The target is a Microvirus nonstructural protein: MNIYALKDEQASCWLPGTFMAPNDDTAMRSVSELALQQPNIPPFKYPDVFRIYKVGTFDEMHGFDFEQPLFVGTVEAVLDMALRRRKEYRAHFLETIQNANDADKEQKK

The starting antibody Fv, with heavy (HC) and light (LC) chains each numbered sequentially: VH: EVKLVESGEGLVKPGGSLKLSCAASGFTFSSYDMSWVRQTPEKRLDWVAYINLDGDLTYYADTVKGRFTISRDNARNTLYLQMSSLKSEDTAMYYCTRYQAFGLNEYIDVWGTGTTVTVSS VL: DIVMTQSQKFMSTSVGDRVSVTCKASQNIGNFLAWYQQKSGQSPKVVIYSASTRYSGVPDRFTGSGSGTDFTLTISNVQSEDLAEYFCHQYIGKTDTFGGGTKLEIK

In silico complex, binder last:
Amino acid sequence: MNIYALKDEQASCWLPGTFMAPNDDTAMRSVSELALQQPNIPPFKYPDVFRIYKVGTFDEMHGFDFEQPLFVGTVEAVLDMALRRRKEYRAHFLETIQNANDADKEQKK
Amino acid sequence: EVKLVESGEGLVKPGGSLKLSCAASGFTFSSYDMSWVRQTPEKRLDWVAYINLDGDLTYYADTVKGRFTISRDNARNTLYLQMSSLKSEDTAMYYCTRYQAFGLNEYIDVWGTGTTVTVSS
Amino acid sequence: DIVMTQSQKFMSTSVGDRVSVTCKASQNIGNFLAWYQQKSGQSPKVVIYSASTRYSGVPDRFTGSGSGTDFTLTISNVQSEDLAEYFCHQYIGKTDTFGGGTKLEIK
């Protein structure tokens, strides 16, 4: 698993928190889904000043391994791609909610 | 002033075809996703079809899939609905609608005046 | 398809009263819900979007609430101009769907 973070390049500071994804494309999709849920937080109000970085890896055997940040893309570029296909992203998010609910039911058994 | 004006009303027999147009003005048409929504004689609202701003993403209600085609001409500020294999349950007032967006979220904020399609023997 | 159910077809009220119109989704739609007002002989107009956000120019007496599956449009201090039919609408899935409508009558 790769570890990702967002950086405010204008303030030269990192947004608190990290998230994991298996690759860069999945990480960028996760940013788009968060923008659907929380459109009014700073990365989505000011998408031109926020950048996405890979900051490490996670392995169940070895734990967290943080590395020098590697640029992945801007929040603006991720949103620009998604804004052309809004309904597709929403429909995919709805399917994600349904699949998570089904997994919870299966695990509880 | 944002305006959407539909045209192409008609009385057609079952199995017939009809093309609706929607003239848009007062906004940058090519920046907005659009839909057709119809209102039945019973006053129920049925969403019909969706098209994105580029015209390369479309979705259809199951009841019209394969029979209706949504399209747009951004150079002419016009939305279209080509209807074929018309059925009596397609009888309705057809509205052209515009989505307003904030980021990835969008909702219908403008409805046209409507145009009537009647499918009757 | 996501089914949107408005269980009340008609509601009767008096000027100054408080009335609530309910809408239930057949599955979780988050806050991707809008409310539309349609007066006789007119096209629908958006009142609420994102479940609880008033559209520009809509009076404060209109309040949207709920998330997930259960949604409510509340009109406090009902005015005579609020005579209309009210529809809920989900816009998250590949298909959009509307509730069956609730016609508000004012005595």
């Amino acid at each position: 698993m790769n570890i990702y973070a967002l950086k405010d390049e204008q303030a030269s500071c990192w947004l608190p928190g990290t998230f994991m994804a298996p690759n860069d494309d999945t990480a960028m999709r996760s940013v788009s889904e968060l923008a659907l849920q929380q459109p009014n937080i700073p990365p989505f109000k000011y998408p031109d000043v926020f950048r996405i970085y890979k900051v490490g890896t996670f392995d169940e055997m070895h734990g967290f391994d943080f590395e020098q940040p590697l640029f992945v893309g801007t929040v603006e570029a991720v949103l620009d791609m998604a804004l052309r296909r809004r309904k597709e992203y929403r429909a995919h998010f709805l399917e994600t909610i349904q699949n998570a609910n089904d997994a919870d039911k299966e695990q509880k058994k | 002033e944002v305006k959407l004006v539909e045209s192409g009303e008609g009385l057609v027999k079952p199995g017939g075809s009809l093309k609706l147009s929607c003239a848009a003005s007062g906004f940058t048409f090519s920046s907005y996703d659009m839909s057709w929504v119809r209102q039945t004689p019973e006053k129920r609202l049925d969403w019909v079809a969706y098209i994105n701003l580029d015209g390369d993403l479309t979705y259809y209600a199951d009841t019209v899939k394969g029979r209706f085609t949504i399209s747009r001409d951004n150079a002419r500020n016009t939305l279209y609905l080509q209807m074929s294999s018309l059925k009596s349950e397609d009888t309705a007032m057809y509205y052209c609608t515009r989505y307003q967006a904030f980021g990835l979220n969008e909702y219908i904020d403008v409805w046209g005046t409507g145009t009537t399609v009647t499918v009757s023997s | 398809d996501i089914v949107m159910t408005q269980s009340q077809k008609f509601m009767s009220t008096s000027v100054g009263d408080r009335v609530s119109v309910t809408c239930k989704a057949s599955q979780n739609i988050g806050n991707f819900l809008a409310w539309y007002q349609q007066k006789s002989g007119q096209s629908p107009k958006v009142v609420i979007y994102s479940a609880s956000t008033r559209y520009s120019g809509v009076p404060d007496r209109f309040t949207g609430s709920g998330s997930g599956t259960d949604f409510t449009l509340t009109i406090s201090n009902v005015q005579s101009e609020d005579l209309a039919e009210y529809f809920c609408h989900q816009y998250i899935g590949k298909t959009d769907t509307f509730g069956g409508g609730t016609k508000l009558e004012i005595k």

Every structure and binding outcome here is a computational prediction, not a measurement.

## Variant 1

HC F102 rests against target P39, HC G103 makes a backbone hydrogen bond to target R86, and LC G30 has no steady contact. What does HC F102E/G103Y with LC G30V do?

Result: Predicted binding is essentially unchanged, so the starting design stays. HC Y103 reaches target F44, K45, P47 and L79, and LC V30 meets target F93. Losing the P39 contact, and that of LC I92 with target R90, may offset these gains.

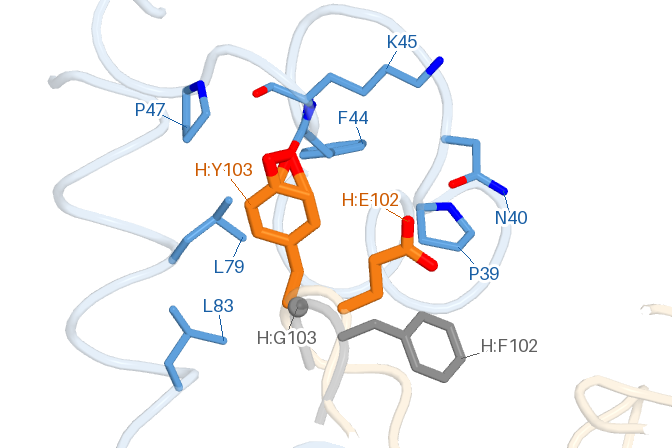
HC G103Y/F102E near target P39, F44 and L79, with old side chains gray, new ones orange and target residues blue. These views use one predicted model apiece and draw its polar contacts as dashes; the text follows the consensus of the predictions, so the two can differ.

## Variant 2

What if the same two glycines change, HC G103Y with LC G30V, while HC F102 remains?

Result: The variant ranks worse. HC Y103 only grazes the target, and HC F102 loses target P39. Since only position 102 differs from variant 1, the tyrosine seems to fit better beside glutamate than beside another ring.

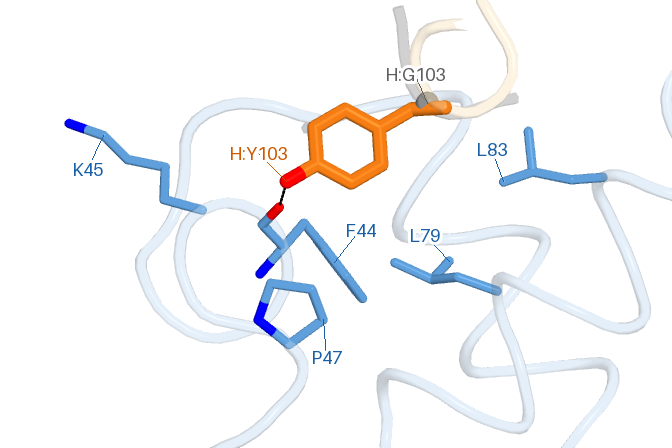
HC G103Y with target F44, L79 and L83.

## Variant 3

HC N52 hydrogen-bonds to the backbone of target R84, and LC I92 lies against target R90, F93 and L94. How does HC N52R with LC I92T fare?

Result: Predicted binding is greatly reduced, and no reliable pose emerges. Arginine may be repelled by this basic stretch, while threonine offers less hydrophobic surface.

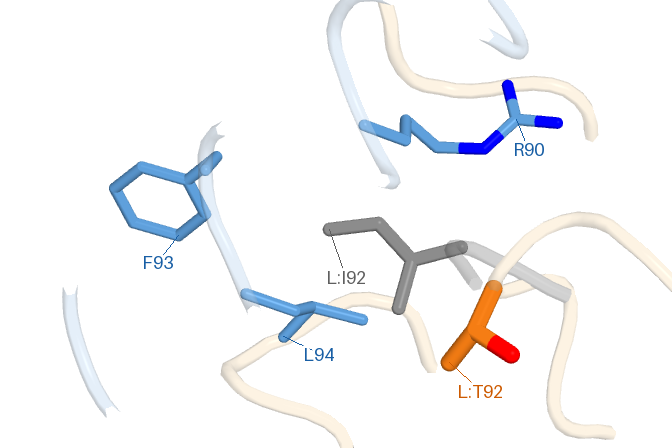
LC I92T with target R90, F93 and L94.

## Variant 4

HC D56 forms a salt bridge with target R85, and HC G103 bonds to target R86. What follows from HC D56E/G103Y?

Result: The pair is predicted to be harmful. The pose is too uncertain to show why.

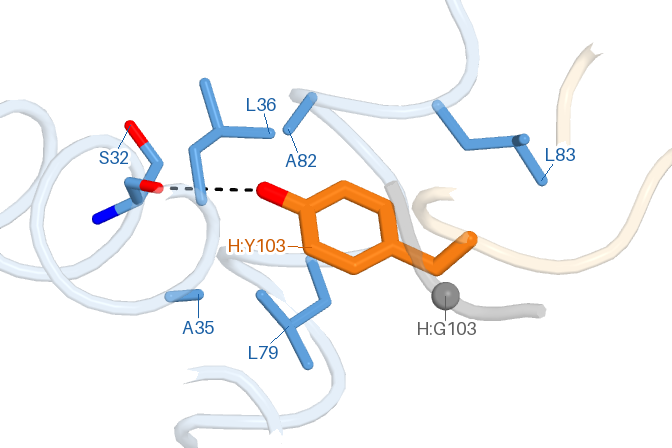
HC G103Y with target S32, L36 and L83.

## Variant 5

Neither HC Y32 nor LC G30 touches the target steadily. Does HC Y32S with LC G30V matter?

Result: It is predicted to strengthen binding greatly and becomes the best design so far. LC V30 settles against target F93, a good hydrophobic match, and HC L57 gains target E88. HC S32 makes no steady contact. The valine also appears in variants 1 and 2 without an overall gain, so the serine may help indirectly, but neither swap is tested alone.

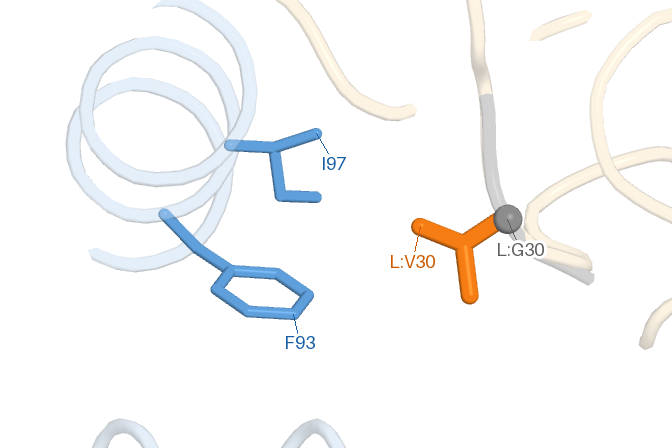
LC G30V with target F93 and I97.

## Variant 6

HC D56 pairs with target R85, while HC G103 and LC Y91 make backbone hydrogen bonds to target R86 and R90, respectively. What does HC D56E/G103Y with LC Y91I do?

Result: Predicted binding is reduced. Both backbone bonds survive, but HC E56 only brushes R85, and HC D54 loses its salt bridge to target R84. The longer acid may fit this CDR-H2 site poorly.

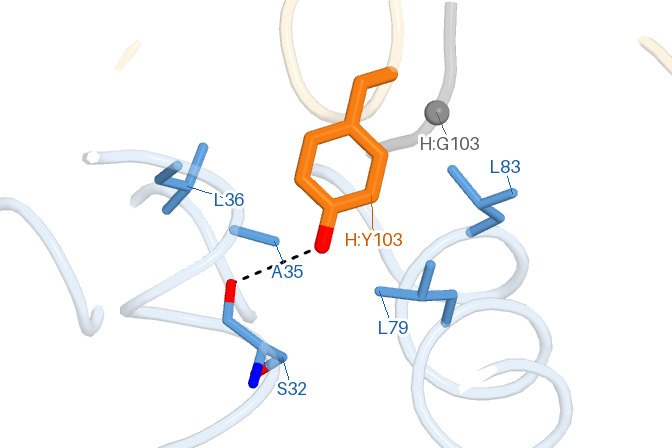
HC G103Y with target A35, L36 and L79.

## Variant 7

HC Y50 lies against target K87, and LC D96 forms a salt bridge with it. How does HC Y50F with LC D96P rank?

Result: Far worse, with no dependable pose. The lysine loses a nearby hydroxyl and its charge partner, and proline may also distort CDR-L3.

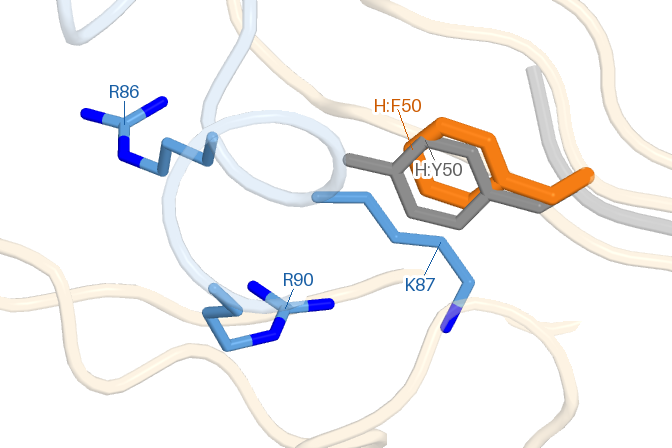
HC Y50F laid onto the earlier design's pose, with target R86, K87 and R90.

## Variant 8

HC D56 and G103 still hold target R85 and R86. What does HC D56E/G103Y do in the best design so far, with LC Y91 retained?

Result: It is predicted to weaken binding. HC E56 loses the salt bridge, and HC Y103 shows only the backbone bond that glycine already makes. Keeping the charge at position 56 seems insufficient.

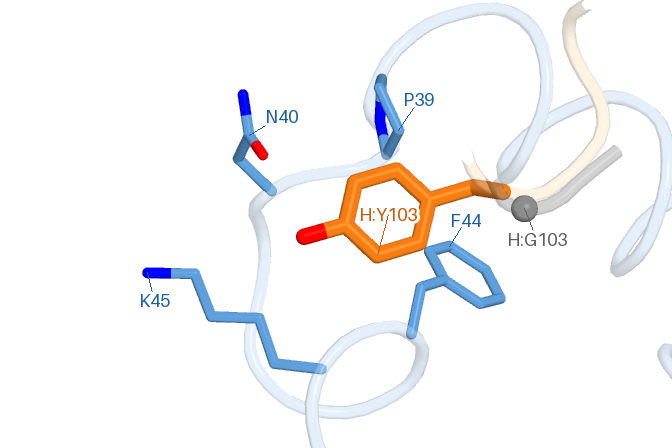
HC G103Y with target P39, F44 and K45.

## Variant 9

HC D33, HC D56 and LC D96 form salt bridges with target R86, R85 and K87, respectively. What happens with HC D33K/D56E and LC D96T?

Result: Predicted binding is sharply reduced, and the antibody cannot be placed reliably. Reversing one charge and removing another probably spoils the match to this positive surface.

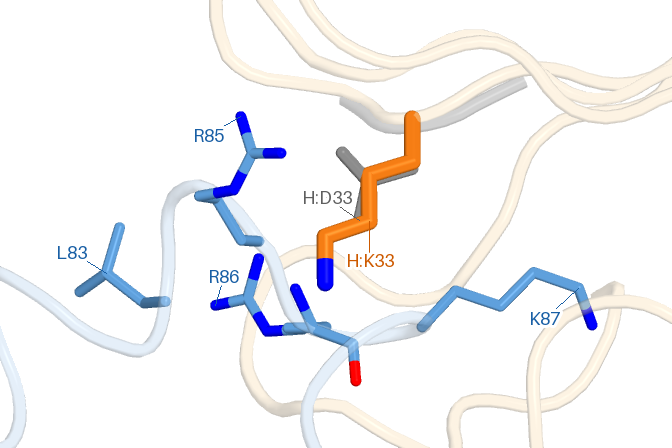
HC D33K laid onto the earlier design's pose, with target R85, R86 and K87.

## Variant 10

HC L57 contacts target R85 and E88, HC Y59 contacts target K87, and HC N105 skims target A35, L36, P39 and R86. What is the effect of HC L57T/Y59F/N105Q?

Result: The variant ranks worse. HC Q105 hydrogen-bonds to the L36 backbone and HC F59 adds E88, but HC T57 loses R85 and scarcely reaches E88. The lost leucine packing may outweigh the additions.

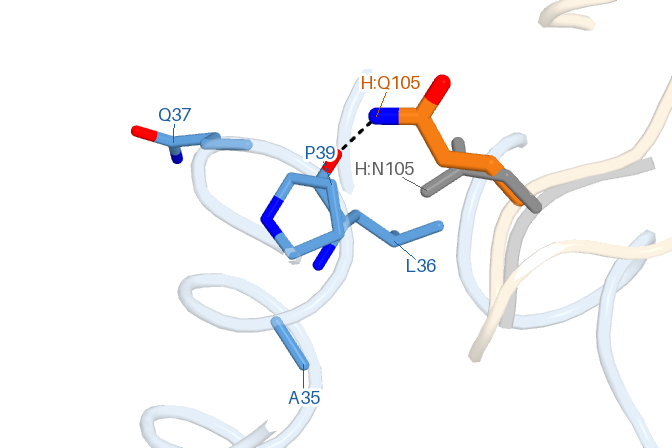
HC N105Q with target A35, L36 and P39.

## Variant 11

HC D33 pairs with target R86, and LC V30 sits against target F93. What does HC D33G with LC V30Q do?

Result: The swaps are predicted to be very harmful. LC Q30 keeps F93 and adds target I97, but the salt bridge disappears, and LC I92 loses target R90 and A91. Removing the aspartate is a plausible cause, consistent with variant 9.

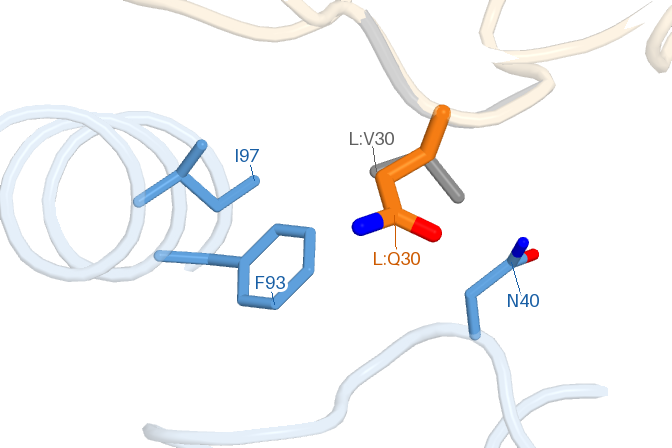
LC V30Q with target F93 and I97, the old binder laid onto the new pose.

## Variant 12

HC L53 leans on target R84, and HC L104 nestles among target S32, L36, L79, A82 and L83. How does HC L53D/L104A fare?

Result: It ranks far worse and yields no trustworthy pose. Alanine probably underfills the hydrophobic pocket, and aspartate may not replace leucine's packing along the arginine.

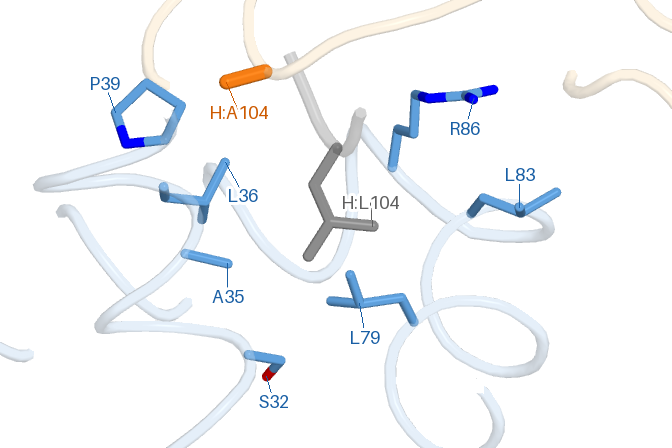
HC L104A laid onto the earlier design's pose, with target L36, L79 and L83.

## Variant 13

HC F102 now has no steady contact, and LC Y91 bonds through its backbone to target R90. What follows from HC F102E with LC Y91I?

Result: Predicted binding is reduced. LC I91 adds packing against R90, and HC A101 and L104 gain contact with target R86, so the contacts do not explain the decline.

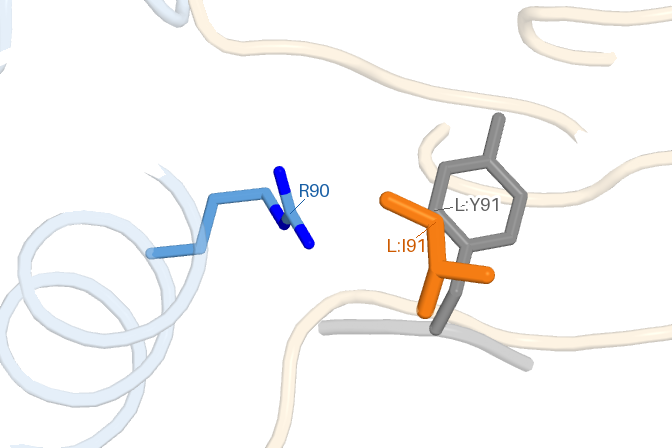
LC Y91I with target R90.

## Variant 14

HC G103 offers only its backbone bond to target R86. What if it changes alongside the previous pair, giving HC F102E/G103Y with LC Y91I?

Result: Predicted binding is improved, making this the best design so far. HC Y103 keeps that bond, adds one to the backbone of target S32, and packs among target A35, L36, L79 and L83. Comparison with variant 13 credits the tyrosine, probably for filling this hydrophobic pocket. The benefit appears to depend on context, since every variant introducing it beside HC F102 ranks worse.

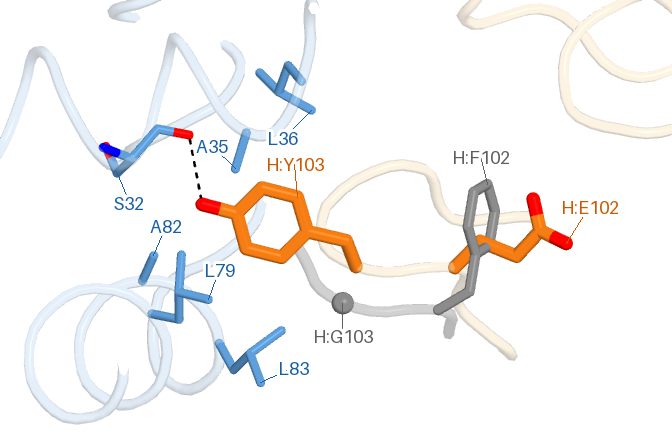
HC G103Y/F102E with target S32, L36, L79 and L83.

## Variant 15

HC A101 rests on target R86, and LC K94 lightly touches target K87, A91 and E95. What does HC A101P with LC K94R do?

Result: It is predicted to weaken binding greatly. LC R94 gains a salt bridge to E95, but HC P101 barely reaches R86, and HC Y103 loses its backbone bond to that arginine. Proline may reshape CDR-H3 unfavorably.

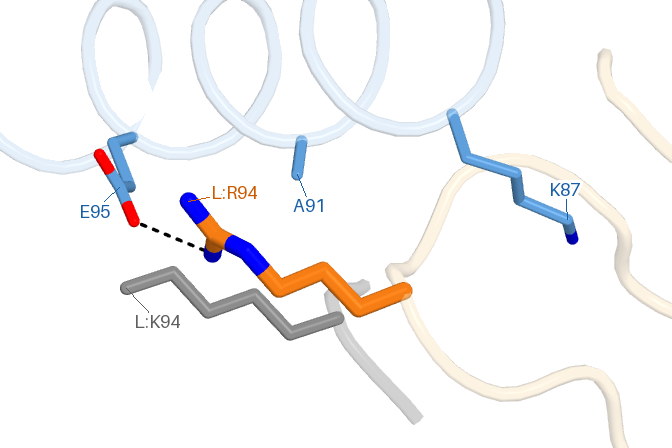
LC K94R with target K87, A91 and E95.

## Variant 16

HC L53 contacts target R84, while HC E106 lies against target R86 and forms a salt bridge with target R90. How does HC L53E/E106W rank?

Result: Far worse, and the pose is unreliable. Tryptophan puts uncharged bulk between two arginines, and an acid may again be a poor substitute for HC L53.

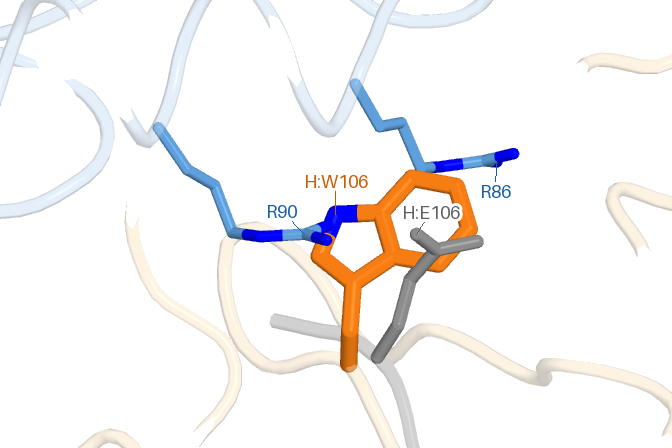
HC E106W laid onto the earlier design's pose, with target R86 and R90.

## Variant 17

HC A101 contacts target R86, LC I92 contacts target R90, A91 and L94, and LC K94 grazes target K87, A91 and E95. What is the effect of HC A101D with LC I92N/K94D?

Result: Predicted binding is greatly reduced, although HC D101 forms a salt bridge with R86 and LC N92 hydrogen-bonds to R90. HC Y103 loses target S32 and L36, so the new polar contacts may come at the expense of pocket fit.

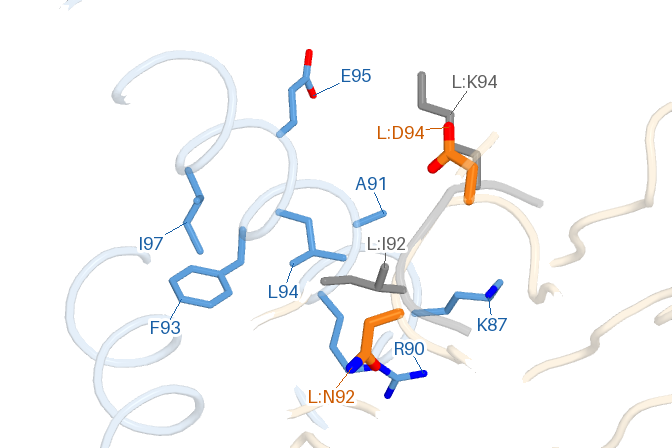
LC I92N/K94D with target R90, L94 and E95.

## What the target wants

The best design overall is variant 14, carrying HC Y32S/F102E/G103Y and LC G30V/Y91I. It ranks far better than the start and has a confidently predicted interface.

Its sequence is: VH: EVKLVESGEGLVKPGGSLKLSCAASGFTFSSSDMSWVRQTPEKRLDWVAYINLDGDLTYYADTVKGRFTISRDNARNTLYLQMSSLKSEDTAMYYCTRYQAEYLNEYIDVWGTGTTVTVSS VL: DIVMTQSQKFMSTSVGDRVSVTCKASQNIVNFLAWYQQKSGQSPKVVIYSASTRYSGVPDRFTGSGSGTDFTLTISNVQSEDLAEYFCHQIIGKTDTFGGGTKLEIK

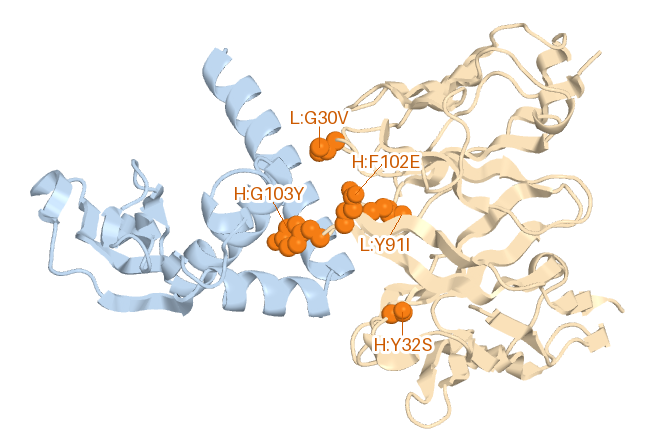
The final complex, with the target pale blue, the binder pale orange and side chains that differ from the start as orange spheres.

The predictions favor acids facing the target's basic, mostly helical stretch: HC D54 for R84, HC D56 for R85, HC D33 for R86, LC D96 for K87 and HC E106 for R90. Packing by HC Y50, L53, L57 and Y59 surrounds these pairs, and HC N52 and CDR-L3 add hydrogen bonds involving the backbone.

They also favor large side chains at HC 103 and 104, tyrosine and leucine, against the hydrophobic patch of target A35, L36, L79, A82 and L83. The tyrosine does best alongside HC E102 and LC I91. Hydrophobic LC F32 and I92 suit the surface around target F93 and L94, and the largest predicted gain comes from HC Y32S with LC G30V.

Because swaps always come in groups, the cautions are tentative. The predictions disfavor removing the paired acids, lengthening HC D56, putting positive charge at HC 33 or 52, shrinking HC L104, and placing proline at HC 101 or LC 96. They also discourage trading the hydrophobic side chains at HC 53, HC 57 or LC 92 for polar ones, even where a new hydrogen bond forms.